# Side-chain substitutions in a minibinder against a thioredoxin-like protein

The target is a thioredoxin-like fold domain-containing protein from Alphaproteobacteria.

Target sequence: MLKRISMAALLVAGLTGSALADPRLIMVEQPGCAYCAAWNDEIAPAYPNTAEGKFAPLMRADLRAGPPEGIEYARRVNFTPTFILVENNTEIARIEGYPGEDFFWPIFAKLLTDKSAFEPASN

Starting minibinder sequence: SIAAINAMTDKELLRTIVRLAFALGLPINMYLYEGKDPSELTPEQREDARAAAEKALEFVEGYPGNPLFRALYEKFKAVYDKLQ

Structure prediction before any mutation:
């Protein structure tokens, strides 16, 4: 005789389709973008190993292709690179441009702390 | 590095100031400042560059324990003074 599993437990398990509900950082880029190339050289290699990068994994988007499927930008993207922080597939903050490695990290850390649940020293 | 910061020209500092201010949300056309010395700016560009320099100074001043930002503060201030 099969035991009935709690409907709440089954619904939670059946409704958790995507692990992508966490904040994501979208880098909007395009071919020939020199500052995109600079970010890819200076930041991208280390990004997935940082606390910031683990909290908000990188996703790339092409300027001309528009937002990735299911993603909503708060307004038009007019510059590359543009970094869009999304939560629940909706833009909650952005950084327009890339001012160099020394400024990117403190700007991004502040944006995460101000706009999301990121806690740089809590873990 | 601090040595690299101390070697920056006024043109490089102005570009850095404007790009930092733009990343911080100032509505400045940063492309108007590429390759420009403070002395080469129109009165309108000079006014906008002053606002950008104020934003950049405020930002780096918020990190008093950072030796790179302390060096940048001094260089940004020198450019800001030339924008008056």
């Amino acid at each position: 005789m099969l035991k009935r599993i709690s409907m709440a437990a089954l619904l939670v398990a059946g409704l958790t389709g995507s692990a992508l509900a966490d904040p994501r950082l979208i880098m909007v880029e395009q071919p020939g973008c020199a500052y995109c190339a600079a970010w890819n050289d200076e930041i991208a290699p280390a990004y997935p190993n940082t606390a910031e990068g683990k909290f908000a994994p990188l996703m790339r988007a092409d300027l001309r292709a528009g937002p990735p499927e299911g993603i909503e930008y708060a307004r038009r993207v007019n510059f590359t690179p543009t970094f869009i922080l999304v939560e629940n597939n909706t833009e909650i903050a952005r950084i327009e441009g890339y001012p160099g490695e020394d400024f990117f990290w403190p700007i991004f850390a502040k944006l995460l702390t101000d706009k999301s649940a990121f806690e740089p020293a809590s873990n | 590095s601090i040595a690299a910061i101390n070697a920056m020209t006024d043109k490089e500092l102005l570009r850095t100031i404007v790009r930092l201010a733009f990343a911080l949300g100032l509505p400045i056309n940063m492309y108007l400042y590429e390759g420009k010395d403070p002395s080469e700016l129109t009165p309108e560009q000079r006014e906008d560059a002053r606002a950008a320099a104020e934003k950049a100074l405020e930002f780096v001043e918020g990190y008093p324990g950072n030796p790179l930002f302390r060096a940048l503060y001094e260089k940004f201030k020198a450019v800001y003074d030339k924008l008056q």

All structures and binding effects described here are predicted by computation, and none has been measured.

1. Y63V, in a binder loop, is predicted to bind worse than the starting design. Y63 rests against target P106, whereas the valine variant cannot be placed on the target with confidence. Aromatic rings stack well on proline, and valine is probably too short to stand in. The starting design remains the incumbent, the best so far.

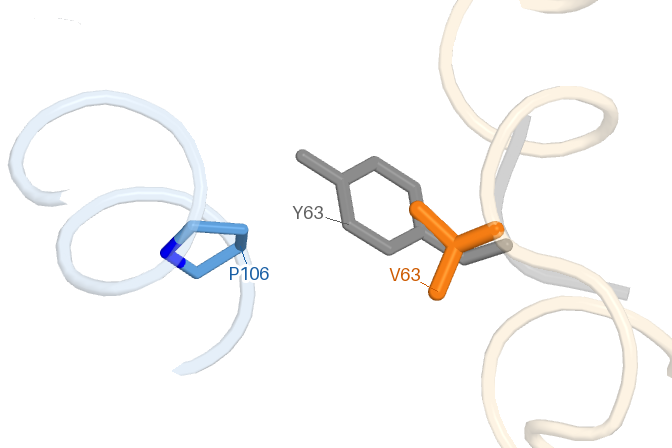
Y63V overlaid on the earlier design's pose, with the old side chain in gray, the new one in orange and target P106 in blue. The close-ups each come from a single predicted structure, whose polar contacts are dashed; the text goes by what most predictions agree on, which may be fewer bonds.

2. L20V, in binder helix 2, improves predicted binding. Both side chains touch target F103, and the gains appear elsewhere: binder R19 reaches target P99, binder E34 hydrogen-bonds to target Y35, and binder V60 meets target F103. A smaller hydrophobic residue may let the surrounding surfaces settle closer together. This variant becomes the incumbent.

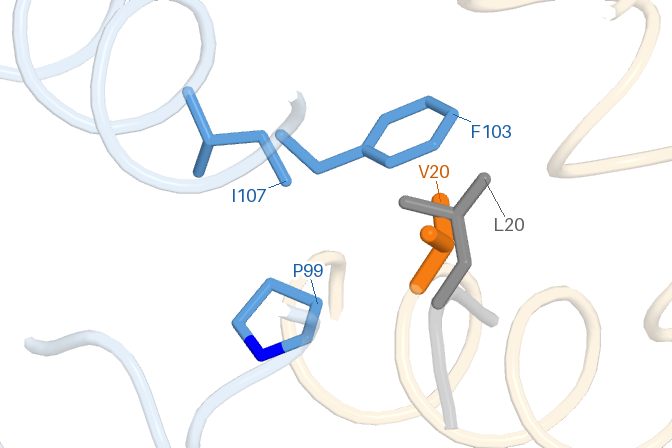
L20V with target P99, F103 and I107.

3. With F59V, in binder helix 3, the design is predicted to bind far worse. F59 spans F103, P106 and I107, a nonpolar patch on a helical part of the target. The valine variant has no reliable bound arrangement, plausibly because a small branched side chain cannot cover that patch. F59 stays.

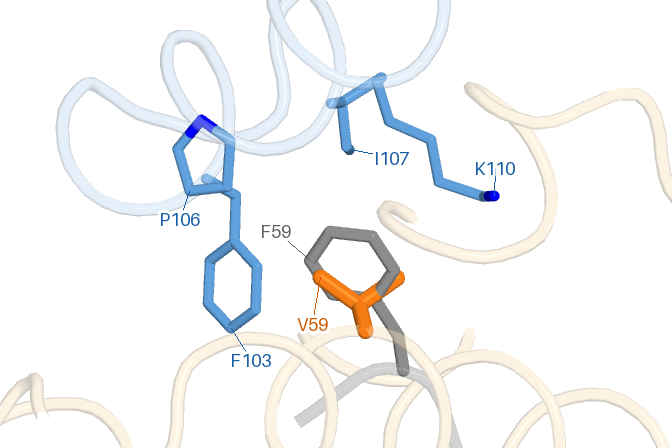
F59V with target F103, P106, I107 and K110.

4. The substitution L24S, in binder helix 2, makes predicted binding much worse. L24 lies against target I107, a pairing of two aliphatic side chains, and with serine the binder's placement becomes uncertain. Being short and polar, serine is likely a poor cover for isoleucine. The incumbent keeps L24.

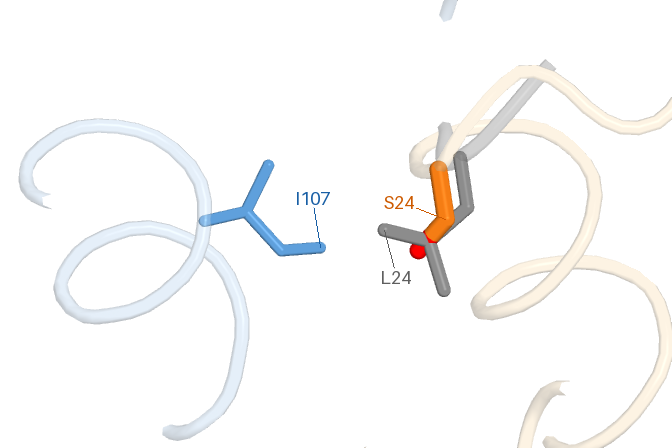
L24S beside target I107.

5. F59M, back in binder helix 3, is expected to bind far worse than the incumbent. The ring's contacts with target F103, P106 and I107 give way to a complex too uncertain to interpret. Methionine and valine are both hydrophobic, so the two trials together suggest that this position needs the broad, rigid shape of a ring as well.

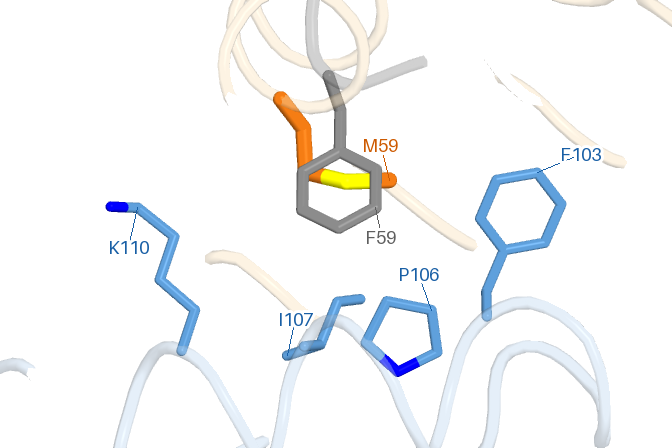
F59M near target F103, P106, I107 and K110.

6. For R19W, in binder helix 2, the prediction is far worse binding. R19 hydrogen-bonds to target Y35 and lies along target Y35 and P99. Tryptophan still touches both and adds target F79, while binder R15 also meets target Y35. However, the hydrogen bonds to that tyrosine from binder R19 and E34 both disappear. The added contact apparently cannot make up for them, and R19 is retained.

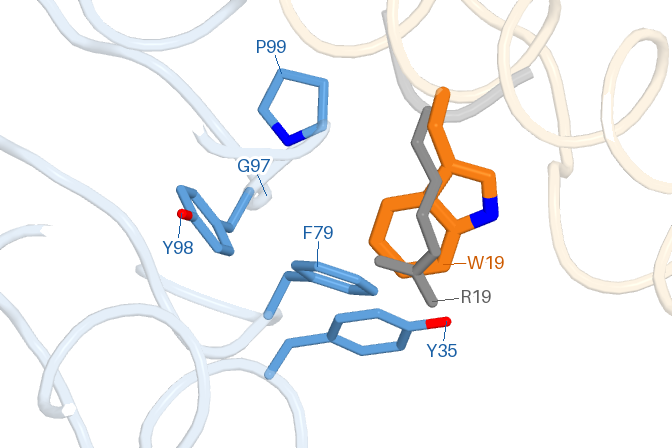
R19W among target Y35, F79, G97, Y98 and P99.

7. F76Q, in binder helix 4, is predicted to bind worse. F76 touches target F103, but glutamine makes no lasting contact. Elsewhere, binder S1 gains a backbone hydrogen bond to target D102, and binder I5 and F59 reach target F103 and K110, respectively. Meanwhile, binder F59 leaves target F103, binder F22 leaves target G97, and binder E34 loses its hydrogen bond to target Y35. Reduced aromatic cover around target F103 may be part of the cost. The incumbent stands.

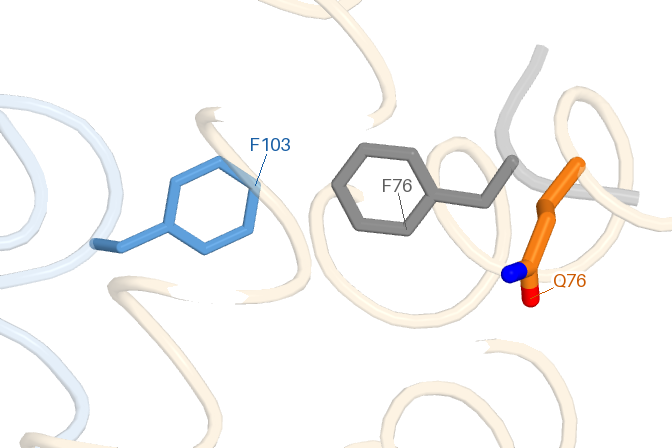
F76Q beside target F103.

8. With V60I, in binder helix 3, predicted binding is far better. Valine and isoleucine both contact target F103, and the only other change is that binder F22 parts from target G97, so the contacts alone do not explain the gain. Isoleucine's extra carbon may fill a gap beside the target ring. I60 joins V20 in the new incumbent.

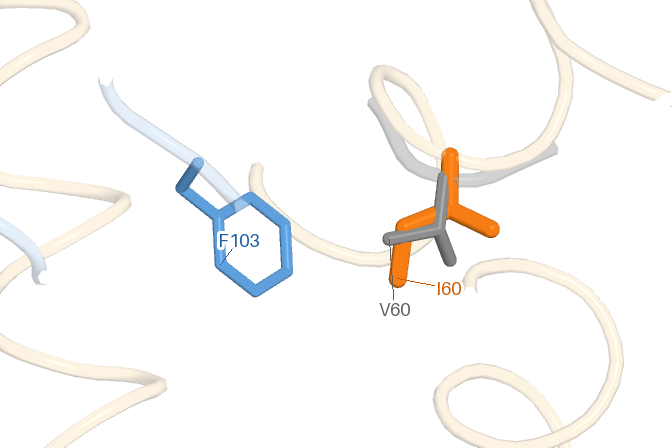
V60I beside target F103.

9. V20A, in binder helix 2, worsens predicted binding. In the current incumbent V20 touches target P99 and F103, and alanine keeps only the latter. Since valine also outranks leucine, the site seems to prefer an intermediate size, with leucine crowding it and alanine leaving it underfilled. V20 stays.

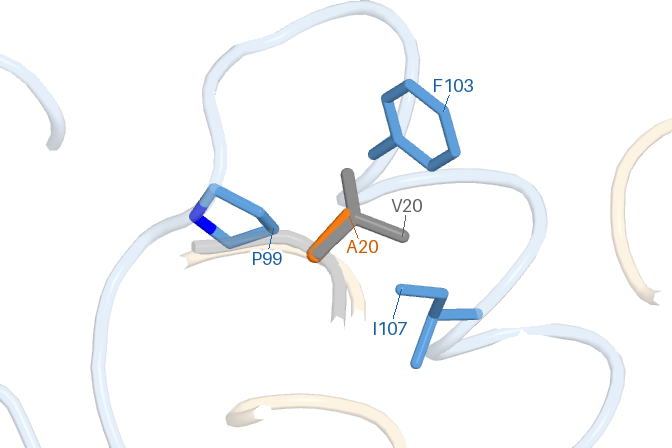
V20A with target P99, F103 and I107.

10. The variant carrying A23Q, in binder helix 2, is predicted to bind much worse. The methyl group of A23 sits against target P99, while glutamine yields no dependable model of the complex. Where an alanine reaches the target, the chains are usually close, so there is probably little room for a long polar side chain. A23 is kept.

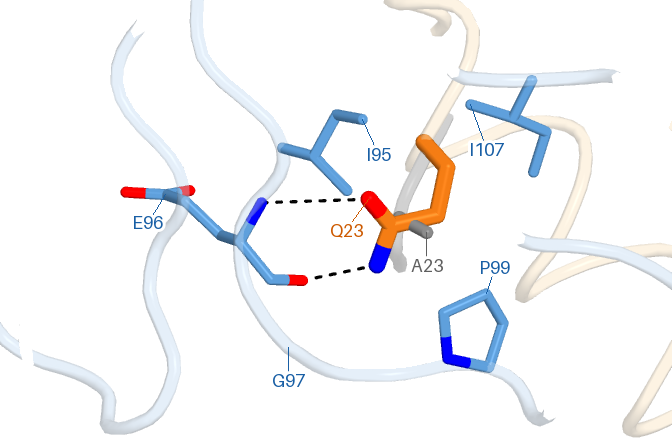
A23Q among target I95, E96, G97, P99 and I107.

11. S1Q, in the loop at the binder's N-terminus, leaves predicted binding essentially unchanged. Neither serine nor glutamine holds a consistent contact with the target. Exchanging one polar residue for another at a presumably exposed chain end would be expected to matter little, and the incumbent keeps S1.

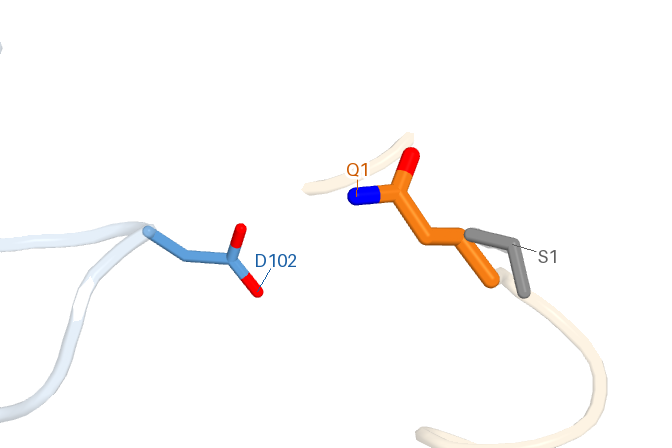
S1Q with target D102.

12. After F69N, in binder helix 4, the design is expected to bind far worse. F69 nestles against target F103 and P106, and the asparagine variant cannot be positioned reliably. A small polar amide probably offers too little nonpolar surface to these two rings. The substitution is dropped.

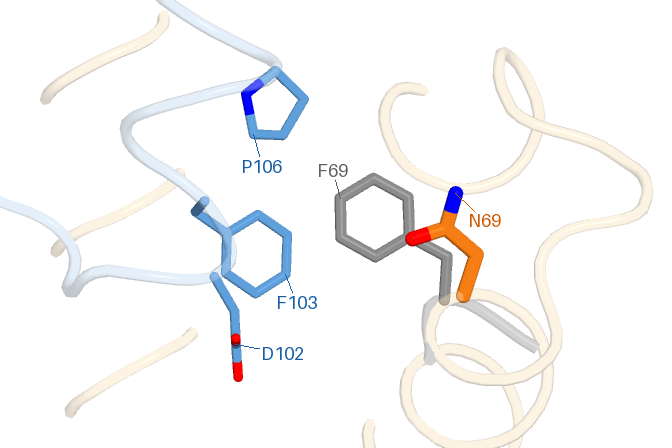
F69N overlaid on the earlier design's pose, with target D102, F103 and P106.

13. F69H, at the same helix 4 position, is also predicted to bind far worse. Histidine maintains neither of phenylalanine's contacts, with target F103 or P106, and finds no stable replacement. It is aromatic but smaller and more polar, which suggests, together with the asparagine result, that a ring here must also be hydrophobic. F69 remains.

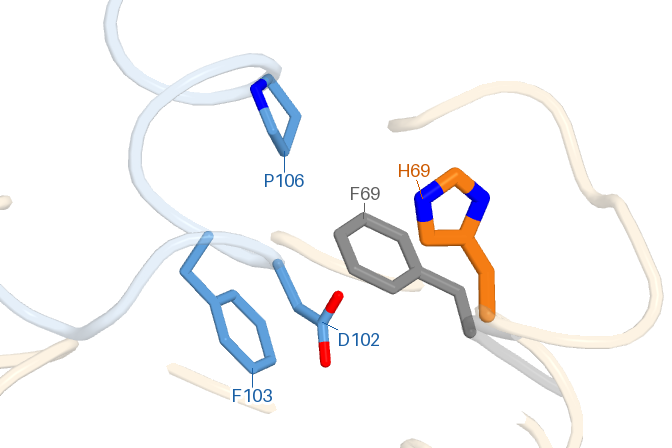
F69H with target D102, F103 and P106.

14. L72Y, in binder helix 4, is predicted to bind better. L72 touches only target F103. Tyrosine preserves that contact, and also leans against target D102 and hydrogen-bonds to it. It appears to suit this boundary between nonpolar and charged surface, offering a ring to the phenylalanine and a hydroxyl to the aspartate. Y72 is carried forward with V20 and I60.

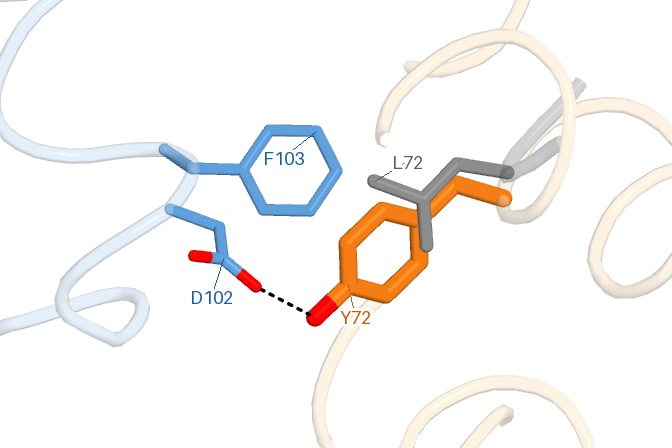
L72Y with target D102 and F103.

15. With T16R, in binder helix 2, predicted binding is about the same. Both residues contact target F103, and arginine adds no hydrogen bond or salt bridge to the target. Target P99 trades partners, gaining binder V20 and losing binder R19. The new charge seems to find no use here, and T16 stays.

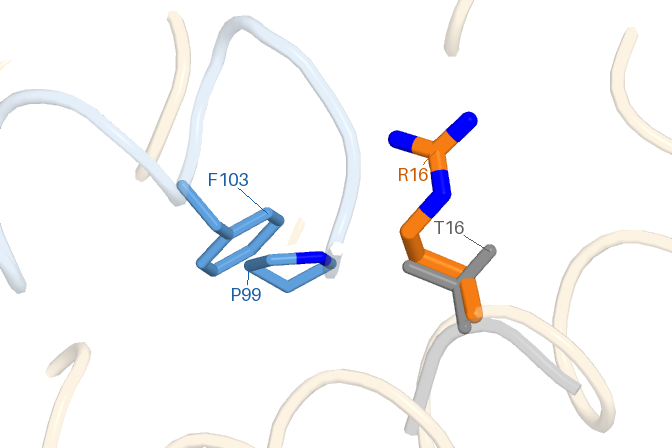
T16R with target P99 and F103.

16. F22M, in binder helix 2, makes no appreciable difference to predicted binding. Methionine meets target F79 and E96 just as phenylalanine does, and binder M30 picks up a contact with target Y35. A flexible hydrophobic chain seems sufficient here, in contrast to binder position 59. With no clear gain, the incumbent keeps F22.

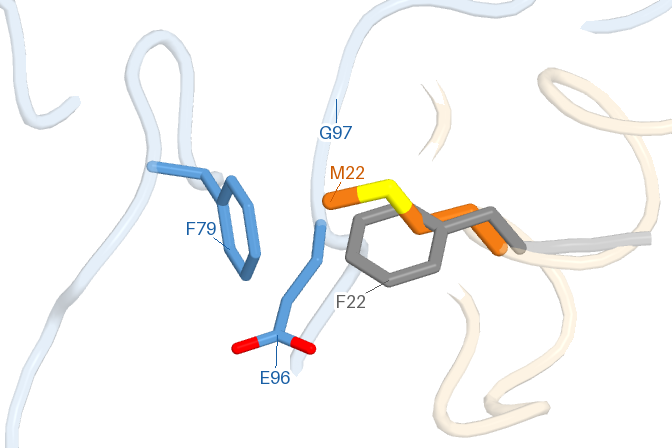
F22M with target F79, E96 and G97.

The best design overall carries L20V, V60I and L72Y. It is predicted to bind far better than the starting design, and its interface is modelled with confidence.

Final sequence: SIAAINAMTDKELLRTIVRVAFALGLPINMYLYEGKDPSELTPEQREDARAAAEKALEFIEGYPGNPLFRAYYEKFKAVYDKLQ

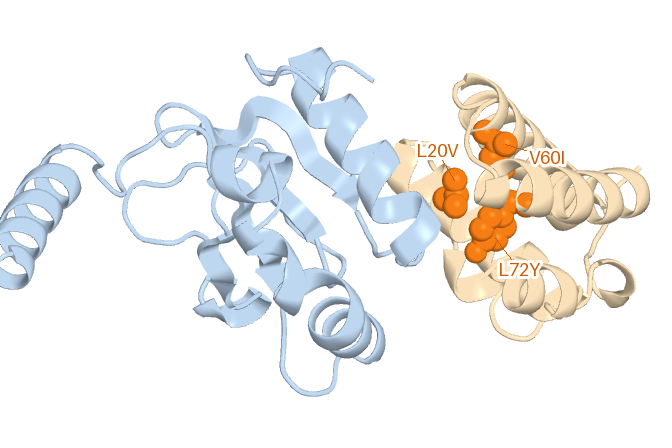
The whole final complex, with the target in pale blue, the binder in pale orange and the side chains changed by L20V, V60I and L72Y as orange spheres.

The predictions favor a binder that encloses target F103, P106 and I107 in closely fitting hydrophobic side chains. On the binder, that means phenylalanines at 59 and 69 and leucine at 24, supported by aromatic residues at 63 and 76. Size matters near target F103: binder position 20 does best with valine among the residues tried, and position 60 does much better with isoleucine than valine. Binder position 23, against target P99, favors a small residue such as alanine.

Polar groups are favored where they have a partner: binder R19 and E34 hydrogen-bond to target Y35, and binder Y72 to target D102. Binder positions 1, 16 and 22 each tolerate the one alternative tried, without benefit. The predictions argue against replacing the rings around target F103 and P106 with smaller, more flexible or more polar side chains, placing a small polar residue against target I107, crowding target P99 from binder position 23, or giving up the hydrogen bonds to target Y35 for extra bulk.